# Mutating a nanobody against acyl carrier protein

The target is a bacterial acyl carrier protein: MNAKTPPPTDEELLQGIAEVARQHLDFDGELTMDTPLIEAMKLDSLRLLTLVVELEDRFLVCLEEGDEDGVETVGDLVAVLRSRLA

The starting nanobody, numbered sequentially along its chain: QVQLVESGGGLVQPGGRLRLSCAASGFPFDIALLQWYRQSPGTERELVAAIAARGGRSDYGDSVKGRFTISRDNAKTTVYLEMNSLKPEDTATYYCSASVRGVKYWGRGTQVTVSS

This is the structural model for those sequences.
């Protein structure tokens, strides 16, 4: 991590997830760390792939196979993103 | 300068097949998320298939899963949609789309008509 740019906060990661969902999945609600991803964003496998790829692009991370396993809430997704940013 | 040009559409009978191509230029194709959408008059645009740049990750909408295959050729900067077992409800304008760094680009579309 370059010391000149601090890592994103949880709030910044949450905002980024919300922006991607709004822009690419037509999501128009509010997100909290407890929001259930699948139900709130009406995710099927195709929409999940879209979400993951757009988040990789937005945060300049590479999510590895299996990173999405056990991700149920927005907070779980934030944690995965942060683990790849560290 | 960005161009996405779809081709390969046409009129086909139920049960038939078509292969759509989308020739791309003017953006970094090898890092793009590539998608096919379709739209019939009076309906909302439907995401049909997607293929990511990394890892060959691809997936399909439930209505076409098992019948359609998306693929990409980075050397030719072209994305394809192989459509098999076509049904009248597949009749639509098909659009190629590319997403790069949060910016989404669209082609002009190619018409697919499935009619007996």
């Amino acid at each position: 991590m370059n010391a000149k740019t601090p890592p994103p906060t949880d709030e910044e990661l949450l905002q980024g997830i919300a922006e991607v969902a709004r822009q690419h999945l037509d999501f128009d609600g509010e997100l909290t760390m407890d929001t259930p991803l699948i139900e709130a964003m009406k995710l099927d496998s195709l929409r999940l792939l879209t979400l993951v790829v757009e988040l990789e692009d937005r945060f300049l991370v590479c999510l590895e196979e299996g990173d999405e396993d056990g991700v149920e809430t927005v907070g779980d997704l934030v944690a995965v993103l942060r683990s790849r940013l560290a | 300068q960005v161009q996405l040009v779809e081709s390969g559409g046409g009129l086909v009978q139920p049960g038939g097949r078509l292969r759509l191509s989308c020739a791309a230029s003017g953006f970094p194709f090898d890092i793009a998320l590539l998608q096919w959408y379709r739209q019939s008059p009076g309906t909302e645009r439907e995401l049909v298939a997607a293929i990511a740049a990394r890892g060959g990750r691809s997936d399909y909408g439930d209505s076409v899963k098992g019948r359609f295959t998306i693929s990409r050729d980075n050397a030719k900067t072209t994305v394809y949609l192989e459509m098999n077992s076509l049904k009248p409800e597949d009749t639509a304008t098909y659009y190629c789309s590319a997403s790069v760094r949060g910016v989404k680009y669209w082609g002009r579309g190619t018409q697919v008509t499935v009619s007996s």

All structures and binding effects described here are computed predictions, not measurements.

## Candidate 1: S99Y

S99, in the binder's CDR3, formed a hydrogen bond with target E54. The binder bearing S99Y was predicted to underperform the parent sequence and was dropped. It could not be placed reliably on the target. Tyrosine keeps a hydroxyl but holds it much farther from the backbone, probably too far to preserve that bond.

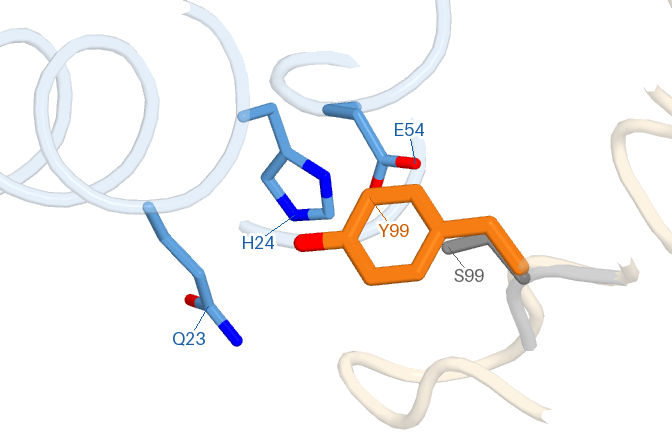
S99Y laid onto the parent's pose near target Q23, H24 and E54, with the old side chain gray, the new one orange and target residues blue. Each close-up shows one of several predicted models, with close polar atoms joined by dashes; some don't hold up in repeat predictions, and the text doesn't count them.

## Candidate 2: A50F and S58W

Both mutations put aromatic rings into CDR2, where A50 grazed target L46 and L49, and S58 grazed L49. In the model, the pair rendered the binder far less sticky toward the target, and the parent stayed. No dependable binding arrangement emerged. Hydrophobic rings generally suit leucines, but this interface may have lacked room for them.

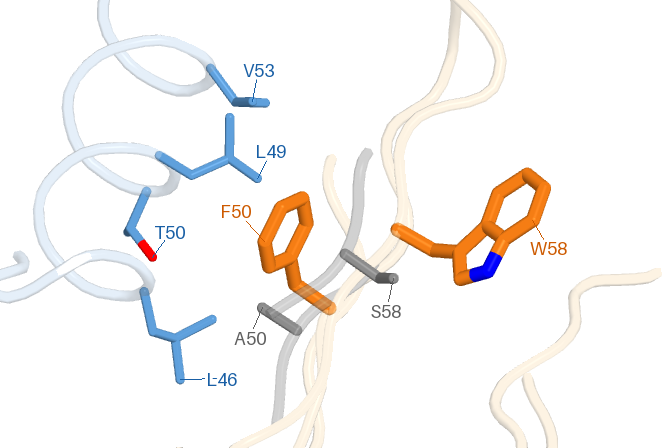
A50F and S58W with target L46, L49, T50 and V53.

## Candidate 3: A50F

Here the small A50, at the edge of target L46 and L49, was replaced on its own. With A50F, the binder was predicted to bind much less readily, and it was set aside. Its placement was again uncertain. Phenylalanine alone was therefore enough to upset the starting design, perhaps through crowding.

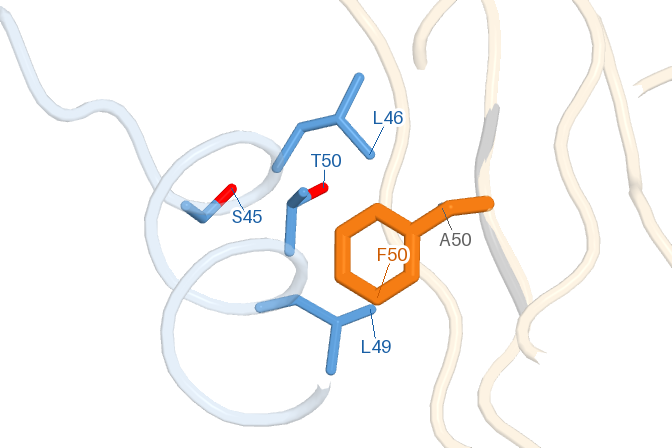
A50F laid onto the parent's pose near target S45, L46, L49 and T50.

## Candidate 4: R101V

R101, in CDR3, hydrogen-bonded to target D57 through its backbone. R101V was flagged for a predicted loss of affinity and was not kept. The model found no convincing pose. Valine retains the backbone atoms that made the bond, so the contacts do not explain the loss.

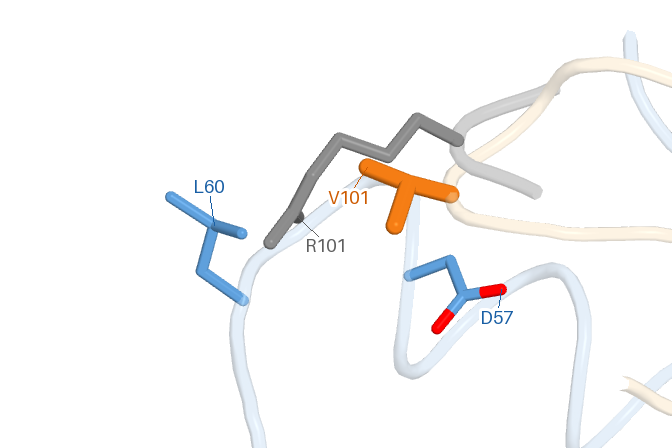
R101V with target D57 and L60.

## Candidate 5: L33N

L33, in CDR1, rested against V53 and E54 on a target helix. The sequence containing L33N was predicted to bind far more tightly and became the parent sequence.

N33 still touched both residues, while adding hydrogen bonds to E54 and the backbone of V53. Binder Q35 switched its hydrogen bond from target T50 to E54. In the framework, Y37 gained a hydrogen bond to the backbone of target H24, and R45 formed a salt bridge with target D26. Asparagine probably suits this spot because its amide can donate a hydrogen bond to a carboxylate that leucine could only cover.

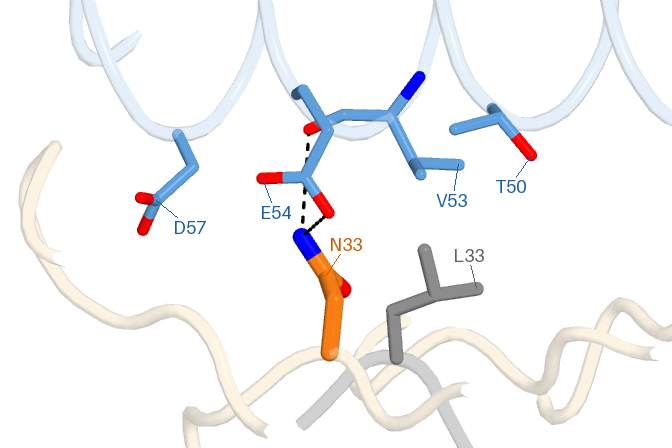
L33N with target T50, V53, E54 and D57.

## Candidate 6: G102E

In the new parent, G102 of CDR3 made a backbone hydrogen bond to target D57. Variant G102E behaved as an improved binder in the predictions and was carried forward.

The backbone of E102 bonded to target Q23 instead, and the residue lay against target R58. Binder Y37 also settled against target H24. In exchange, N33 lost its bond to the V53 backbone, and binder R54 let go of target C62 and L63. An acidic side chain plausibly suits the neighborhood of R58, although no salt bridge was seen.

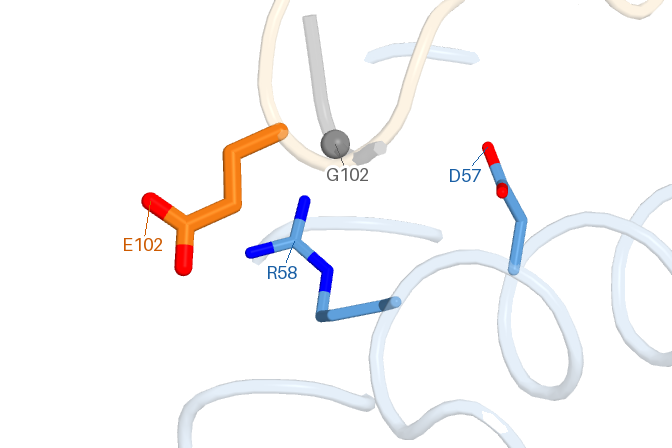
G102E with target D57 and R58.

## Candidate 7: A50F and S58W

The aromatic pair returned, now alongside N33 and E102. In this parent, A50 lightly touched target L46 and T50, and S58 brushed L49. The binder bearing both mutations was predicted to outperform the parent sequence and replaced it.

F50 nestled against target L49, T50 and V53, and binder R57 gained contact with V53. W58 only skimmed L49. The contacts point toward F50 filling a largely hydrophobic patch, but neither mutation was tested alone on this parent. The same pair had been harmful in the starting design, so the intervening mutations may have shifted the binder enough to accommodate it.

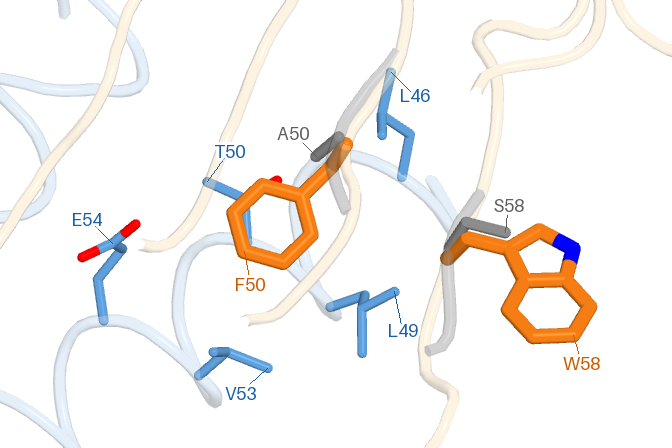
A50F and S58W with target L46, L49, T50, V53 and E54.

## Candidate 8: R101T

Binder R101 now leaned on L60, in a target loop. R101T left the modelled binder no more or less sticky, and the parent was retained. T101 made only glancing contact with target E54 and D57, and binder R57 slipped off V53. The contact with L60 apparently contributed little.

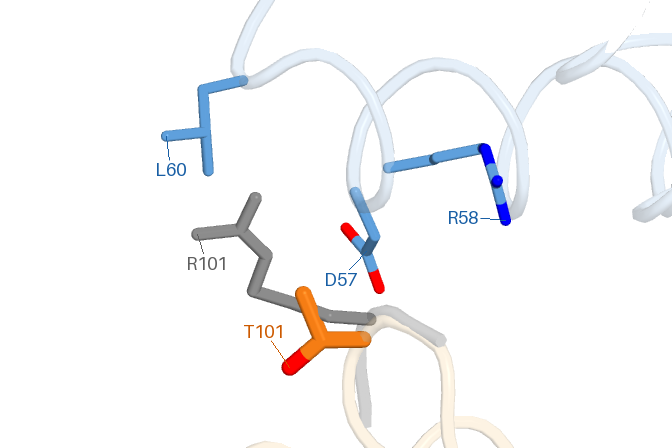
R101T with target D57, R58 and L60.

## Candidate 9: R57D and D59G

In CDR2, R57 lay across target L49 and V53 and formed a salt bridge with E56. D59 hydrogen-bonded to target S45 and touched both S45 and L46. With R57D and D59G, the binder was predicted to bind much less readily and was discarded.

Neither new residue held a lasting contact, and binder A52 lost touch with V53. Aspartate at 57 would tend to repel E56, while glycine at 59 has no side chain to offer S45. Either or both could account for the drop.

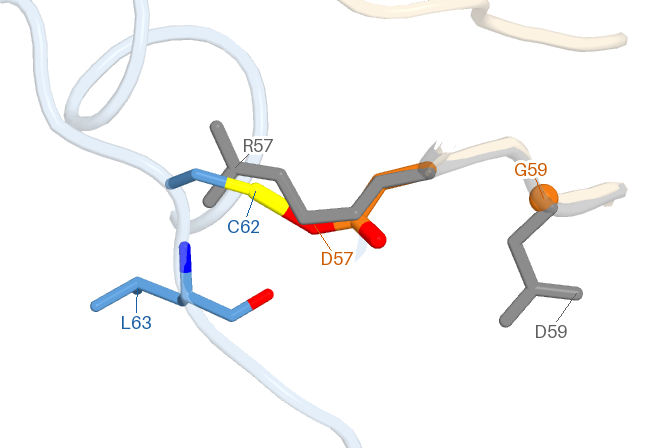
R57D and D59G, with the parent laid onto the new pose, near target C62 and L63.

## Candidate 10: N33L and F50A

These mutations restored two starting residues, removing the hydrogen bond from N33 to target E54 and the contacts of F50 with L49, T50 and V53. The pair was flagged for a large predicted loss of affinity, so the parent stood.

L33 touched V53 and E54 without a hydrogen bond, and A50 hardly reached L46, L49 and T50. Binder Q35 swung from E54 back to T50, while binder L47 and A52 lost contact with T50 and V53, respectively. Weaker polar bonding and looser packing may both have contributed.

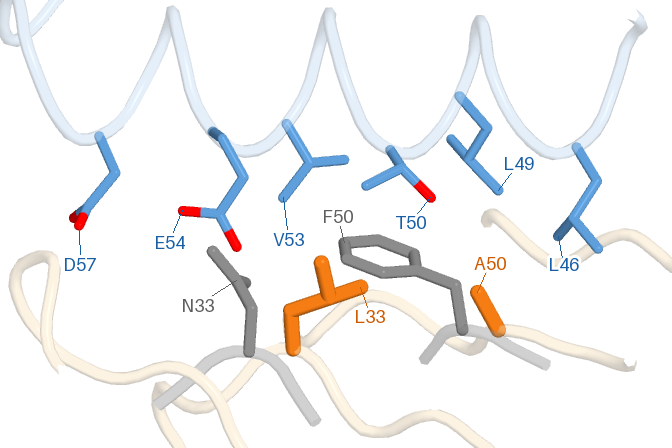
F50A and N33L with target L46, L49, T50, V53, E54 and D57.

## Candidate 11: N33L

This time only N33, the CDR1 partner of target E54, was reverted. The sequence containing N33L was predicted to bind far more loosely and was rejected. It had no well-defined position on the target. Even with F50 present, the interface seemed to depend on the asparagine.

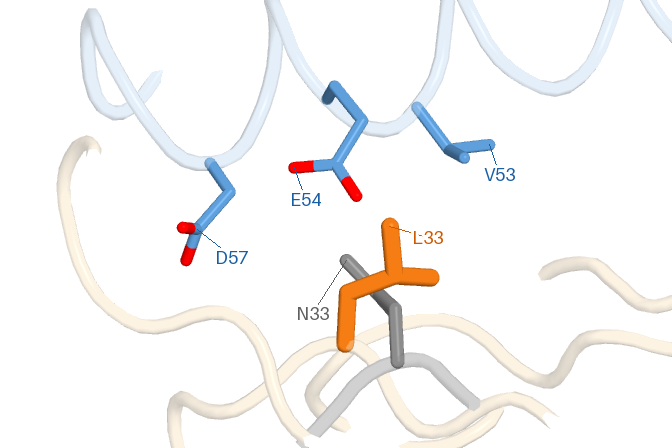
N33L with target V53, E54 and D57.

## Candidate 12: N33G and A52I

N33G removed the amide bonded to target E54, while A52I enlarged a CDR2 residue sitting against target V53. The variant behaved as a severely compromised binder in the model and went no further. Its pose was unresolved. Losing the amide fits the earlier results at position 33, but isoleucine may also have crowded V53.

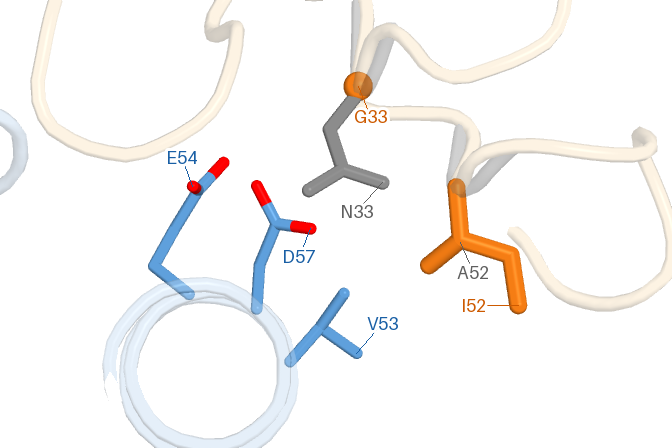
N33G and A52I laid onto the parent's pose near target V53, E54 and D57.

## Candidate 13: R101S

This mutation shortened R101, the binder's contact with target L60. The binder bearing R101S was predicted to perform like the parent sequence, which stayed in place. S101 just brushed target E54. As with threonine, the result suggested that this parent needed neither length nor charge here.

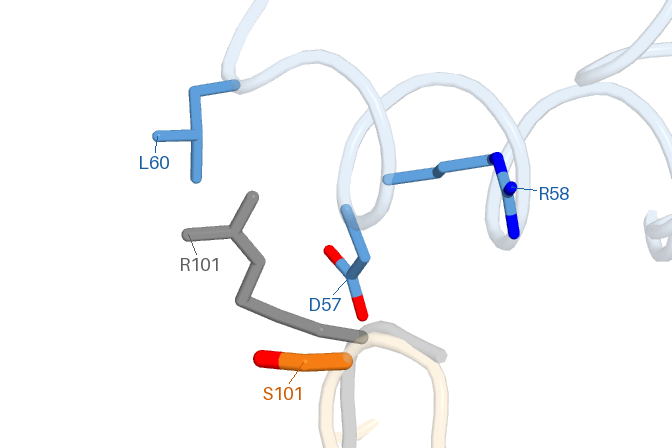
R101S with target D57, R58 and L60.

## Candidate 14: V100R and R101Y

In CDR3, V100 had no persistent target contact, and R101 touched L60. Together, V100R and R101Y made no real difference to predicted stickiness and were not adopted. R100 grazed target D57, while Y101 lay against D57 and L60 and made a backbone hydrogen bond to D57. The added contacts brought no net benefit, consistent with a tolerant edge of the interface.

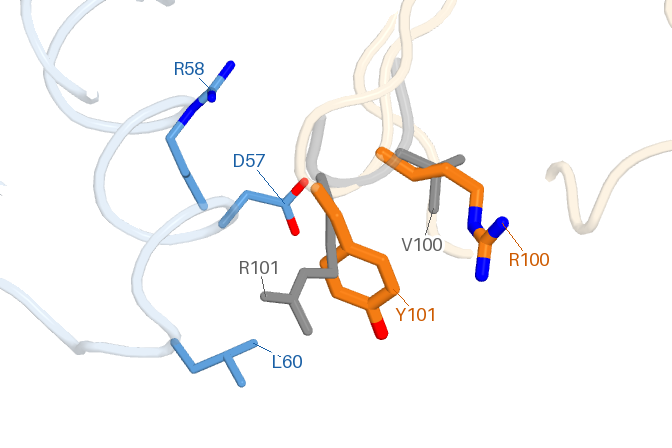
R101Y and V100R with target D57, R58 and L60.

## Candidate 15: D59F and S99Y

Two small polar residues became aromatic: D59, hydrogen-bonded to target S45, and S99, hydrogen-bonded to target E54. The binder was now predicted to bind much less readily, and both mutations were dropped. No trustworthy pose was found. Each ring probably disrupted a short polar contact. S99Y had already hurt the starting design, but the share due to D59F is unknown.

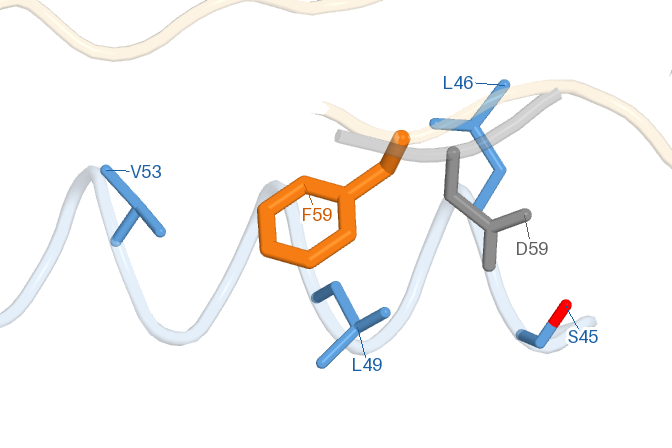
D59F with target S45, L46, L49 and V53.

## Candidate 16: V103P and K104P

Near the end of CDR3, V103 skimmed target Q23, while K104 lay along Q23 and H24 and hydrogen-bonded to H24. The two prolines were flagged for a large predicted loss of affinity and were not kept.

Neither stayed in contact with the target. The hydrogen bonds from binder Q35 to E54 and from E102 to Q23 also disappeared, as did the contact of R57 with V53. Proline restricts the backbone and lacks an amide hydrogen, so the pair may have reshaped the loop as well as removing the lysine's contacts.

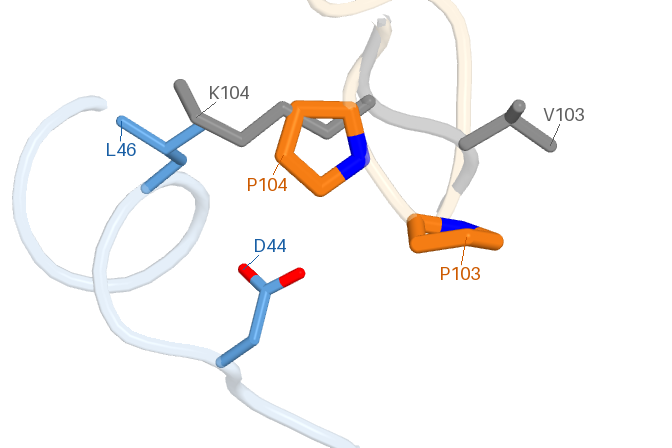
K104P and V103P, with the parent laid onto the new pose, near target D44 and L46.

## Candidate 17: V103T

V103, in light contact with target Q23, was exchanged for a polar residue of similar shape. The sequence containing V103T was predicted to bind with about the same tightness, so the parent remained. T103 made no consistent contact, suggesting that this side chain mattered little for recognition.

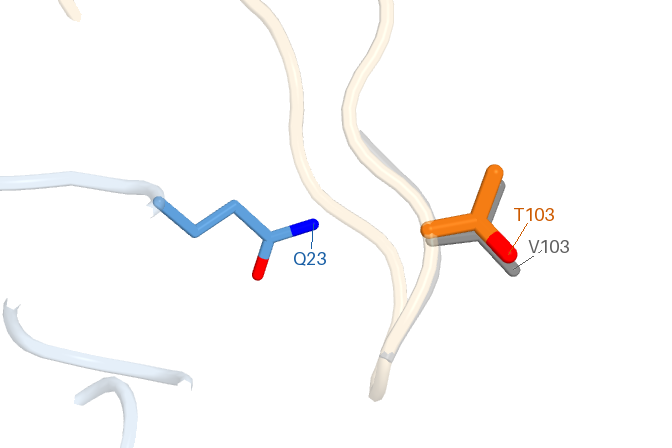
V103T with target Q23.

## What the predictions favor for this target

Candidate 7 was the best design overall. It carried L33N, A50F, S58W and G102E, had a confidently modelled interface, and was predicted to bind far better than the starting nanobody.

Its sequence: QVQLVESGGGLVQPGGRLRLSCAASGFPFDIANLQWYRQSPGTERELVAFIAARGGRWDYGDSVKGRFTISRDNAKTTVYLEMNSLKPEDTATYYCSASVREVKYWGRGTQVTVSS

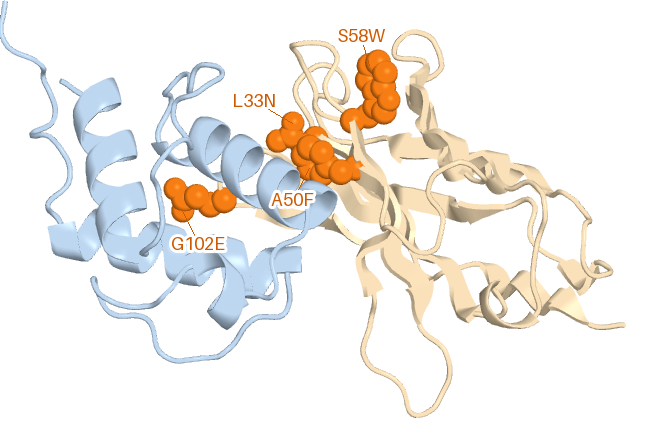
The final complex, with the target pale blue, the binder pale orange and side chains that differ from the start as orange spheres.

Above all, the predictions favor compact hydrogen-bond donors around target E54, supplied by binder N33, Q35 and S99. Asparagine at 33 has the strongest support, having been tested alone in both directions.

The neighboring helical surface of L46, L49, T50 and V53 suits hydrophobic cover from binder L47, F50 and A52. However, F50 and W58 helped only as a pair, and only once N33 and E102 were present.

Around that patch, the modelled interface pairs binder R57 with target E56, D59 with S45, R45 with D26, and Y37 and K104 with H24. Glutamate is favored over glycine at 102, beside target R58. Positions 100, 101 and 103 tolerated several changes in the best design, although valine at 101 hurt the starting one.

The predictions argue against leucine at 33, tyrosine at 99, stripping the CDR2 contacts at 57 and 59 together, and a pair of prolines at 103 and 104.